A cysteine in a glycine-rich loop, with a glutamate beside it, marked the binding site on the DUF2004 domain-containing protein from Gammaproteobacteria. Helices and an acidic strand completed the site. The binder was an antibody Fv with a heavy chain (HC) and a light chain (LC). All structures and changes in binding were computed predictions, and none was checked by measurement.

Target: MDLNKKEKALMAIKASSGTGIGECGVDLFIQHHLEELNDSDWVKAIGFKKPTNNQVLESLVFKSCWDEGLAYDFSLPHEITDYVVSVRFDESGGIEEISMEG

Starting Fv: VH: QVQLVQSGAEVKKPGESLKISCKGSGYRAHRLLLGWVRQKPGKGLEWVGIIIIFPLYIRYSPSFQGLVTFSADKSSSTAYLQWSSLQASDTAIYYCARLLSSYLYLAIYVWGQGTTVTVSS VL: QSVLTQPPSASGTPGQRVTISCSGGSSNIGSYGVNWYQQLPATAPKLLIYNNNKRPSGVSDRFSGSKSGTSASLAISGLQSVDEADYFCAAYDGSSRELLFGGGTKLTVL

Numbering ran sequentially along each chain, and residues without an HC or LC label belong to the target. A script chose the substitutions, and each trial was compared with the template, the best design up to that point.

Trial 1, HC I50T/L99V, was predicted to bind better. HC Ile50 in CDR-H2 had packed against Cys24, whereas threonine made no steady contact. HC position 99 only grazed Glu97 with either side chain. Elsewhere, HC Tyr103 reached Ile98 and LC Arg97 reached Gly20, while HC Arg59 lost its hydrogen bond to the Gly20 backbone. The substituted residues' own contacts did not explain the gain. Both entered the template.

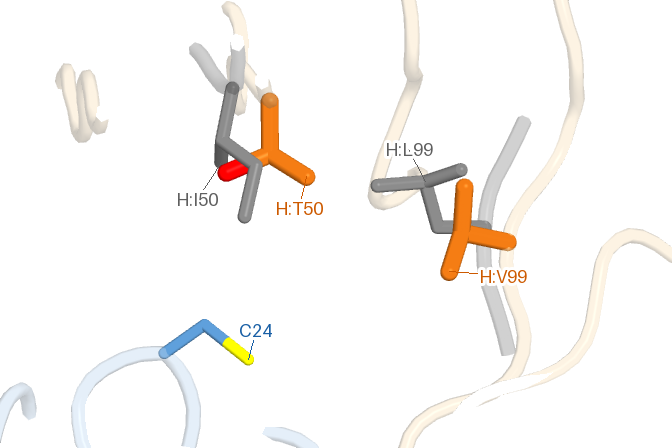
HC I50T/L99V near Cys24, with old side chains in gray, new ones in orange and target residues in blue. Each close-up shows one of several predicted models, with close polar atoms joined by dashes; the description keeps to bonds found in a majority of the models.

In trial 2, HC S102G with LC R97K was expected to reduce affinity sharply. Lysine kept the salt bridge to Glu23 but lost arginine's packing on Gly20. HC position 102 remained peripheral, yet neighbouring HC Tyr103 left Ser16. Glycine may have loosened CDR-H3. The template was retained.

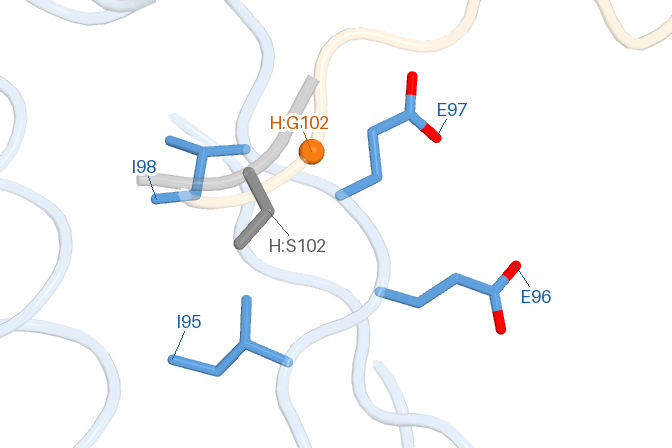
HC S102G with Ile95, Glu96, Glu97 and Ile98.

HC P55Q/Y57R, trial 3, was far less likely to bind, by the model. In CDR-H2, HC Pro55 had rested on Met100, and HC Tyr57 had hydrogen-bonded to Glu23 while covering Cys24 and Leu28. The variant could not be placed reliably and was dropped. Flexible polar side chains probably suited this largely nonpolar patch less well than the two rings.

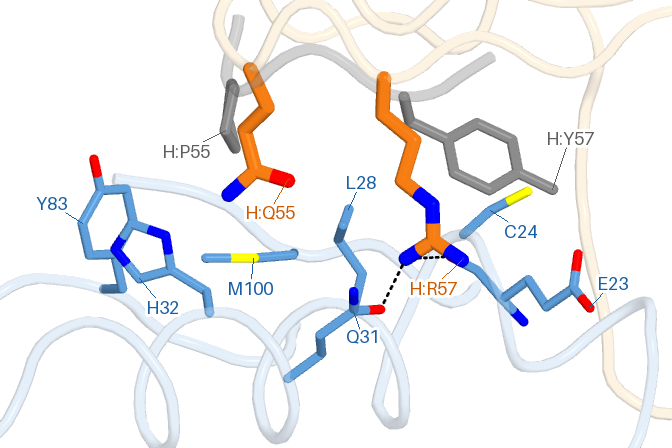
HC P55Q/Y57R with Glu23, Cys24, Leu28, His32 and Met100.

Trial 4 introduced HC L100F/S101G and was predicted to be severely damaging. HC Leu100 had lain against Glu96 and Glu97. HC Ser101 had hydrogen-bonded to the Ile21 backbone and paired its own backbone with that of Ile98, linking the target's loop and strand. No dependable binding mode remained. Added bulk, the missing hydroxyl or both could have been responsible, and neither substitution was kept.

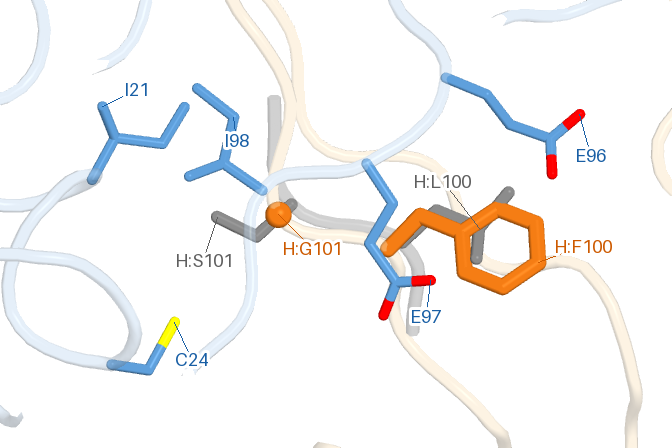
HC L100F/S101G laid onto the template's pose, with Ile21, Glu96, Glu97 and Ile98.

For trial 5, HC L33R with LC Y92R, predicted binding was far worse. HC Leu33 in CDR-H1 had packed on Cys24. LC Tyr92 in CDR-L3 had covered Gly20 and Ile21, with a hydrogen bond to the Ile21 backbone. The model found no convincing arrangement with the arginines, plausibly because both put charge against uncharged parts of the loop. The template stood.

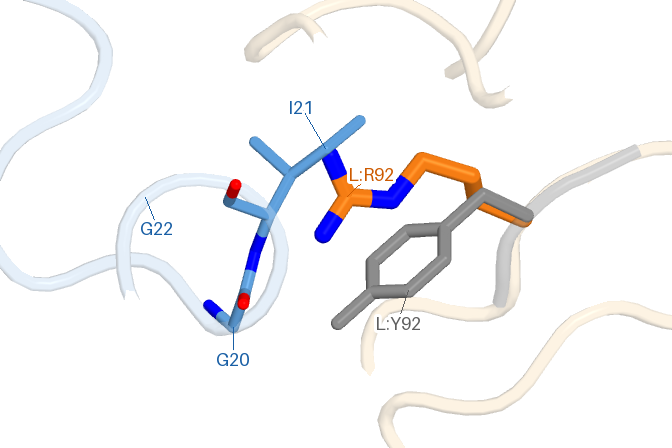
LC Y92R laid onto the template's pose, with Gly20, Ile21 and Gly22.

Trial 6 combined HC Y105Q with LC Y32G and was expected to reduce affinity greatly. HC Tyr105 had packed on Glu96 and hydrogen-bonded to the backbone of Ile95 and Glu96, while LC Tyr32 in CDR-L1 had leaned on Ile21. Removing both rings probably cost too much packing surface. The variant's position on the target was uncertain, and it was set aside.

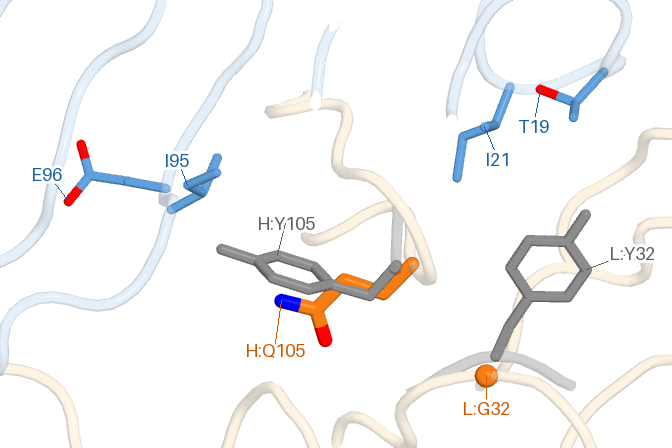
HC Y105Q and LC Y32G laid onto the template's pose, with Ile21, Ile95 and Glu96.

HC L33F/S101R in trial 7 was predicted to bind far worse. Both side chains grew, one against Cys24 and the other between Ile21 and Ile98. Crowding was a plausible cause, although the modelled complex was too uncertain to show new contacts. The pair was discarded.

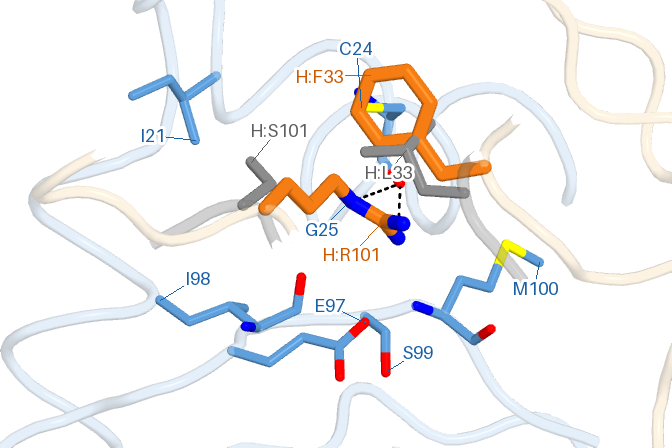
HC L33F/S101R with Ile21, Cys24, Ile98 and Met100.

Trial 8, HC S101V with LC Y50M, was predicted to be highly damaging. Valine replaced the serine hydroxyl with a branched nonpolar group, and methionine could not reproduce the hydrogen bond from framework residue LC Tyr50 to Asp90. Either loss may have mattered. No trustworthy pose emerged, and the template was unchanged.

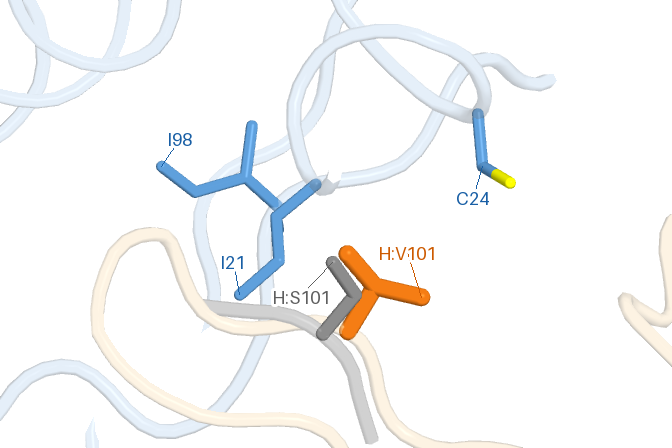
HC S101V with Ile21, Cys24 and Ile98.

With HC I52M and LC R97S, trial 9 was less likely to bind, by the model. HC position 52 traded its packing on Cys24 for Leu28. Serine at LC position 97 lost both the Gly20 contact and the Glu23 salt bridge, presumably leaving that carboxylate less well compensated. Neither substitution was carried forward.

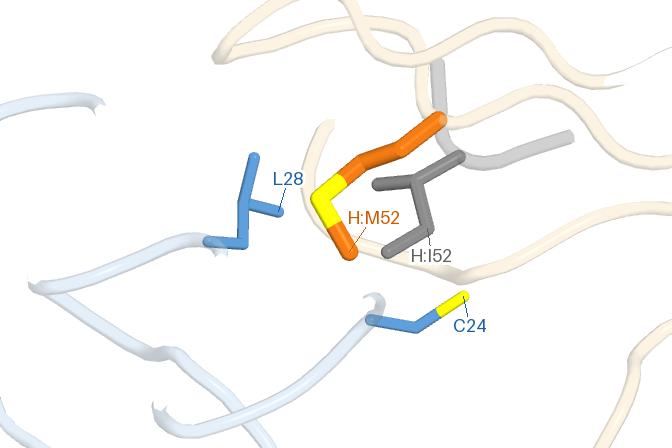
HC I52M with Cys24 and Leu28.

Trial 10 paired HC R59N with LC Y92F and was expected to reduce affinity. The shorter, neutral asparagine gave up arginine's salt bridge and hardly reached Glu23. Phenylalanine still covered Gly20 and Ile21 but lost the hydrogen bond to the Ile21 backbone. Since ring packing survived, the missing polar interactions seemed the likely cost. The template stayed.

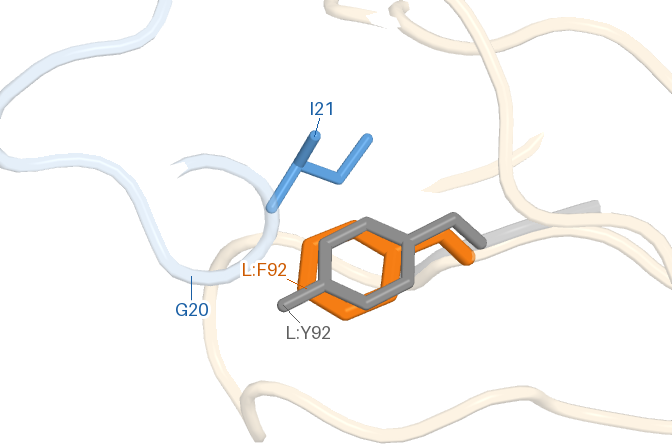
LC Y92F with Gly20 and Ile21.

In trial 11, HC S101N/Y105K was predicted to bind much worse. Asparagine could donate hydrogen bonds but was bulkier than the serine beside Ile21 and Ile98. Lysine offered a charge complementary to Glu96 but lacked the ring that had packed there. The Fv had no reliable placement, suggesting that polarity alone could not replace fit, and the pair was rejected.

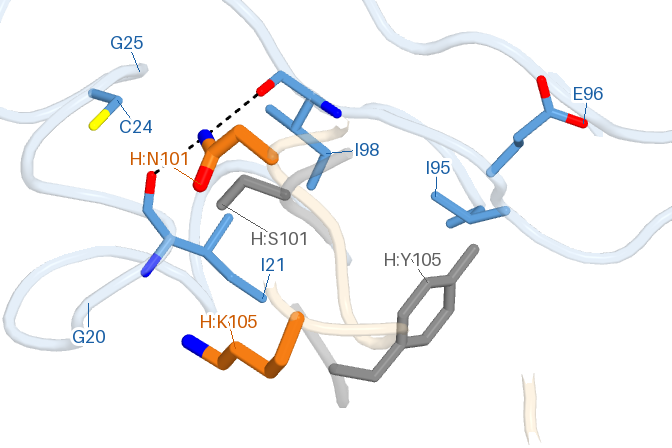
HC S101N/Y105K with Ile21, Ile95, Glu96 and Ile98.

Trial 12, HC L100I/Y105F, was predicted to be advantageous. HC Ile100 kept the packing on Glu97 but released Glu96. HC Phe105 stayed on Glu96 without tyrosine's hydrogen bonds to the target backbone, and LC Tyr50 gained packing on the same glutamate. The ring therefore seemed more important than its hydroxyl, although the two substitutions were not tested separately. Both joined the template.

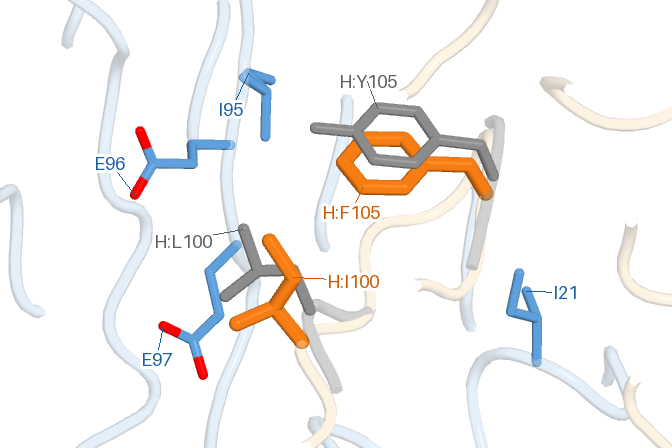
HC L100I/Y105F with Ile21, Ile95, Glu96 and Glu97.

HC S101G/F105N, trial 13, was expected to reduce affinity substantially. HC Gly101 kept the backbone pairing with Ile98 but lost the hydrogen bond to Ile21. HC Asn105 left Glu96 and only brushed Ile21. HC Tyr103 also lost Ile98, LC Tyr50 lost Glu96, and LC Tyr92 lost its hydrogen bond to Ile21. Backbone pairing alone apparently could not hold the surrounding contacts together. The template was kept.

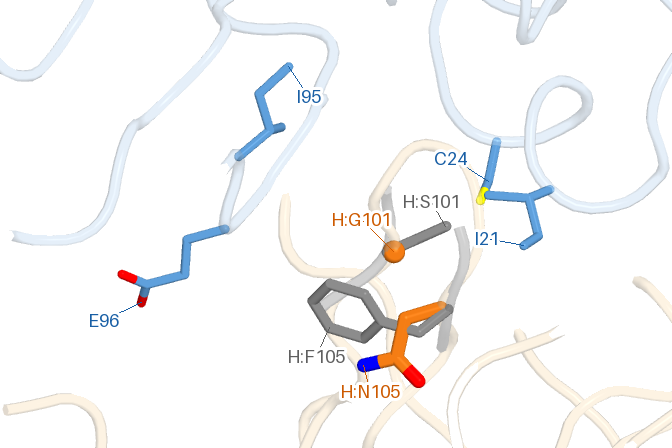
HC S101G/F105N with Ile21, Cys24, Ile95 and Glu96.

Trial 14, HC S101I/F105N, was much less likely to bind, by the model. Unlike the glycine version, it gave no credible complex, which suggested that isoleucine crowded the space between Ile21 and Ile98. The ring over Glu96 was again absent. This variant was also dropped.

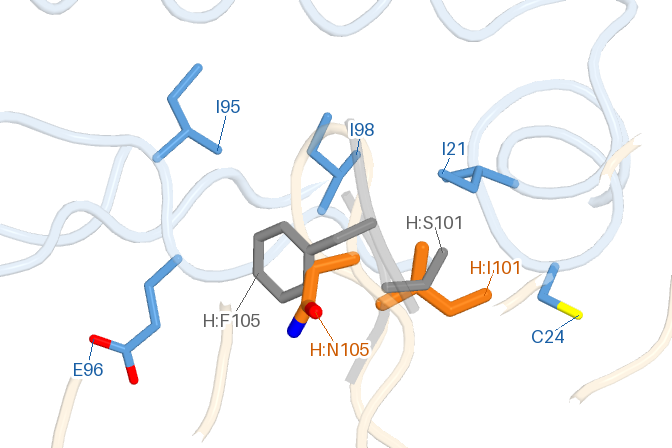
HC S101I/F105N with Ile21, Glu96 and Ile98.

In trial 15, HC I52V/L106Q was expected to enhance affinity. The smaller HC Val52 kept Cys24 and added Leu28, and HC Gln106 packed on Ile21, which leucine had scarcely reached. LC Tyr92 gained a hydrogen bond to the Gly20 backbone, while HC Arg59 lost its salt bridge with Glu23. A closer fit around the loop may have outweighed that loss. This became the template.

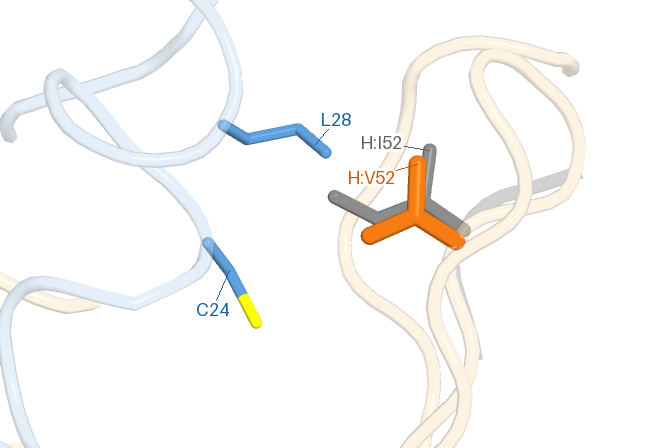
HC I52V with Cys24 and Leu28.

HC T50I/L104E, trial 16, was predicted to bind better. Restoring isoleucine recovered the packing on Cys24, while HC position 104 stayed at the fringe of Ile21. HC Phe54 and HC Pro55 gained contact with Tyr83, and HC Arg59 packed on Glu23, although LC Tyr92 lost packing on Gly20. Fuller CDR-H2 packing could account for the gain, but glutamate's share was unknown. Both substitutions were adopted.

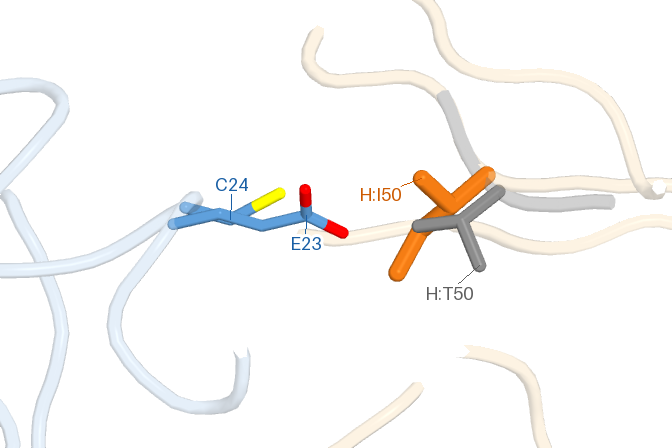
HC T50I with Glu23 and Cys24.

Trial 17, HC R28T/V52L, was predicted to be damaging. Threonine in CDR-H1 lost arginine's hydrogen bond to the backbone of the terminal Gly102. HC Leu52, though larger than valine, made only marginal contact with Cys24 and Leu28. LC Tyr92 regained Gly20, but packing was lost between HC Ile50 and Cys24, HC Pro55 and His32, and HC Arg59 and Glu23. Leucine's shape may have unsettled CDR-H2, and the pair was not kept.

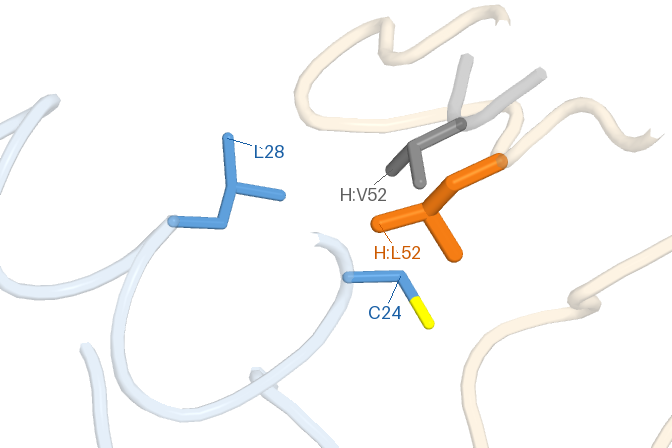
HC V52L with Cys24 and Leu28.

The best design overall came from trial 16. It was predicted to bind far better than the start, with a confidently modelled interface. It carried HC I52V/L99V/L100I/L104E/Y105F/L106Q, with HC Ile50 restored and the LC unchanged.

Final Fv: VH: QVQLVQSGAEVKKPGESLKISCKGSGYRAHRLLLGWVRQKPGKGLEWVGIIVIFPLYIRYSPSFQGLVTFSADKSSSTAYLQWSSLQASDTAIYYCARVISSYEFQAIYVWGQGTTVTVSS VL: QSVLTQPPSASGTPGQRVTISCSGGSSNIGSYGVNWYQQLPATAPKLLIYNNNKRPSGVSDRFSGSKSGTSASLAISGLQSVDEADYFCAAYDGSSRELLFGGGTKLTVL

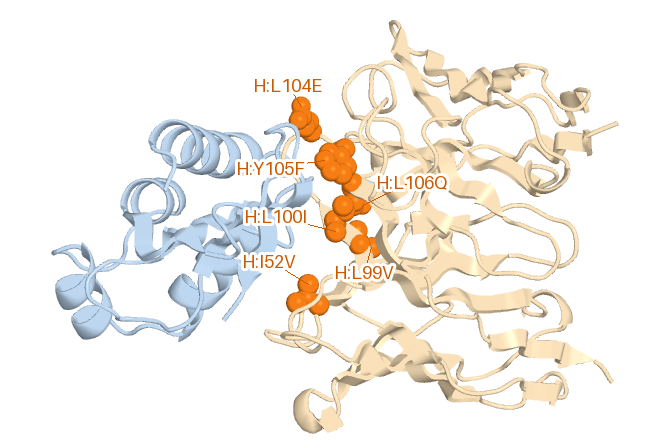
The final complex, with the target in pale blue, the binder in pale orange and side chains that differ from the start as orange spheres.

Because substitutions came in pairs, preferences at single positions remained inferences. Around Cys24 and Leu28, the predictions favored close nonpolar packing from HC Leu33, Ile50, Val52, Pro55 and Tyr57. At Glu23 they favored arginines at HC 59 and LC 97, and along Gly20 and Ile21 they favored LC Tyr32 and Tyr92.

At the acidic strand, the favored CDR-H3 had a small hydroxyl-bearing serine at HC 101, bridging Ile21 and Ile98. It also had an aliphatic residue at HC 100 against Glu97 and an aromatic ring at HC 105 over Glu96. HC Tyr103 covered the helix at Ala12, Ala15 and Ser16. At the edges, HC Arg28 held Gly102, HC Arg98 paired with Glu97, and LC Tyr50 and Lys54 engaged Asp90.

The predictions argued against replacing HC Ser101, which accompanied a large loss every time, and against glycine at HC 101 or 102. They also disfavored leucine or methionine at HC 52 and polar replacements for the contacting rings. Despite the site's acidity, every variant that added a positive charge in place of a neutral contact residue was predicted to bind far worse.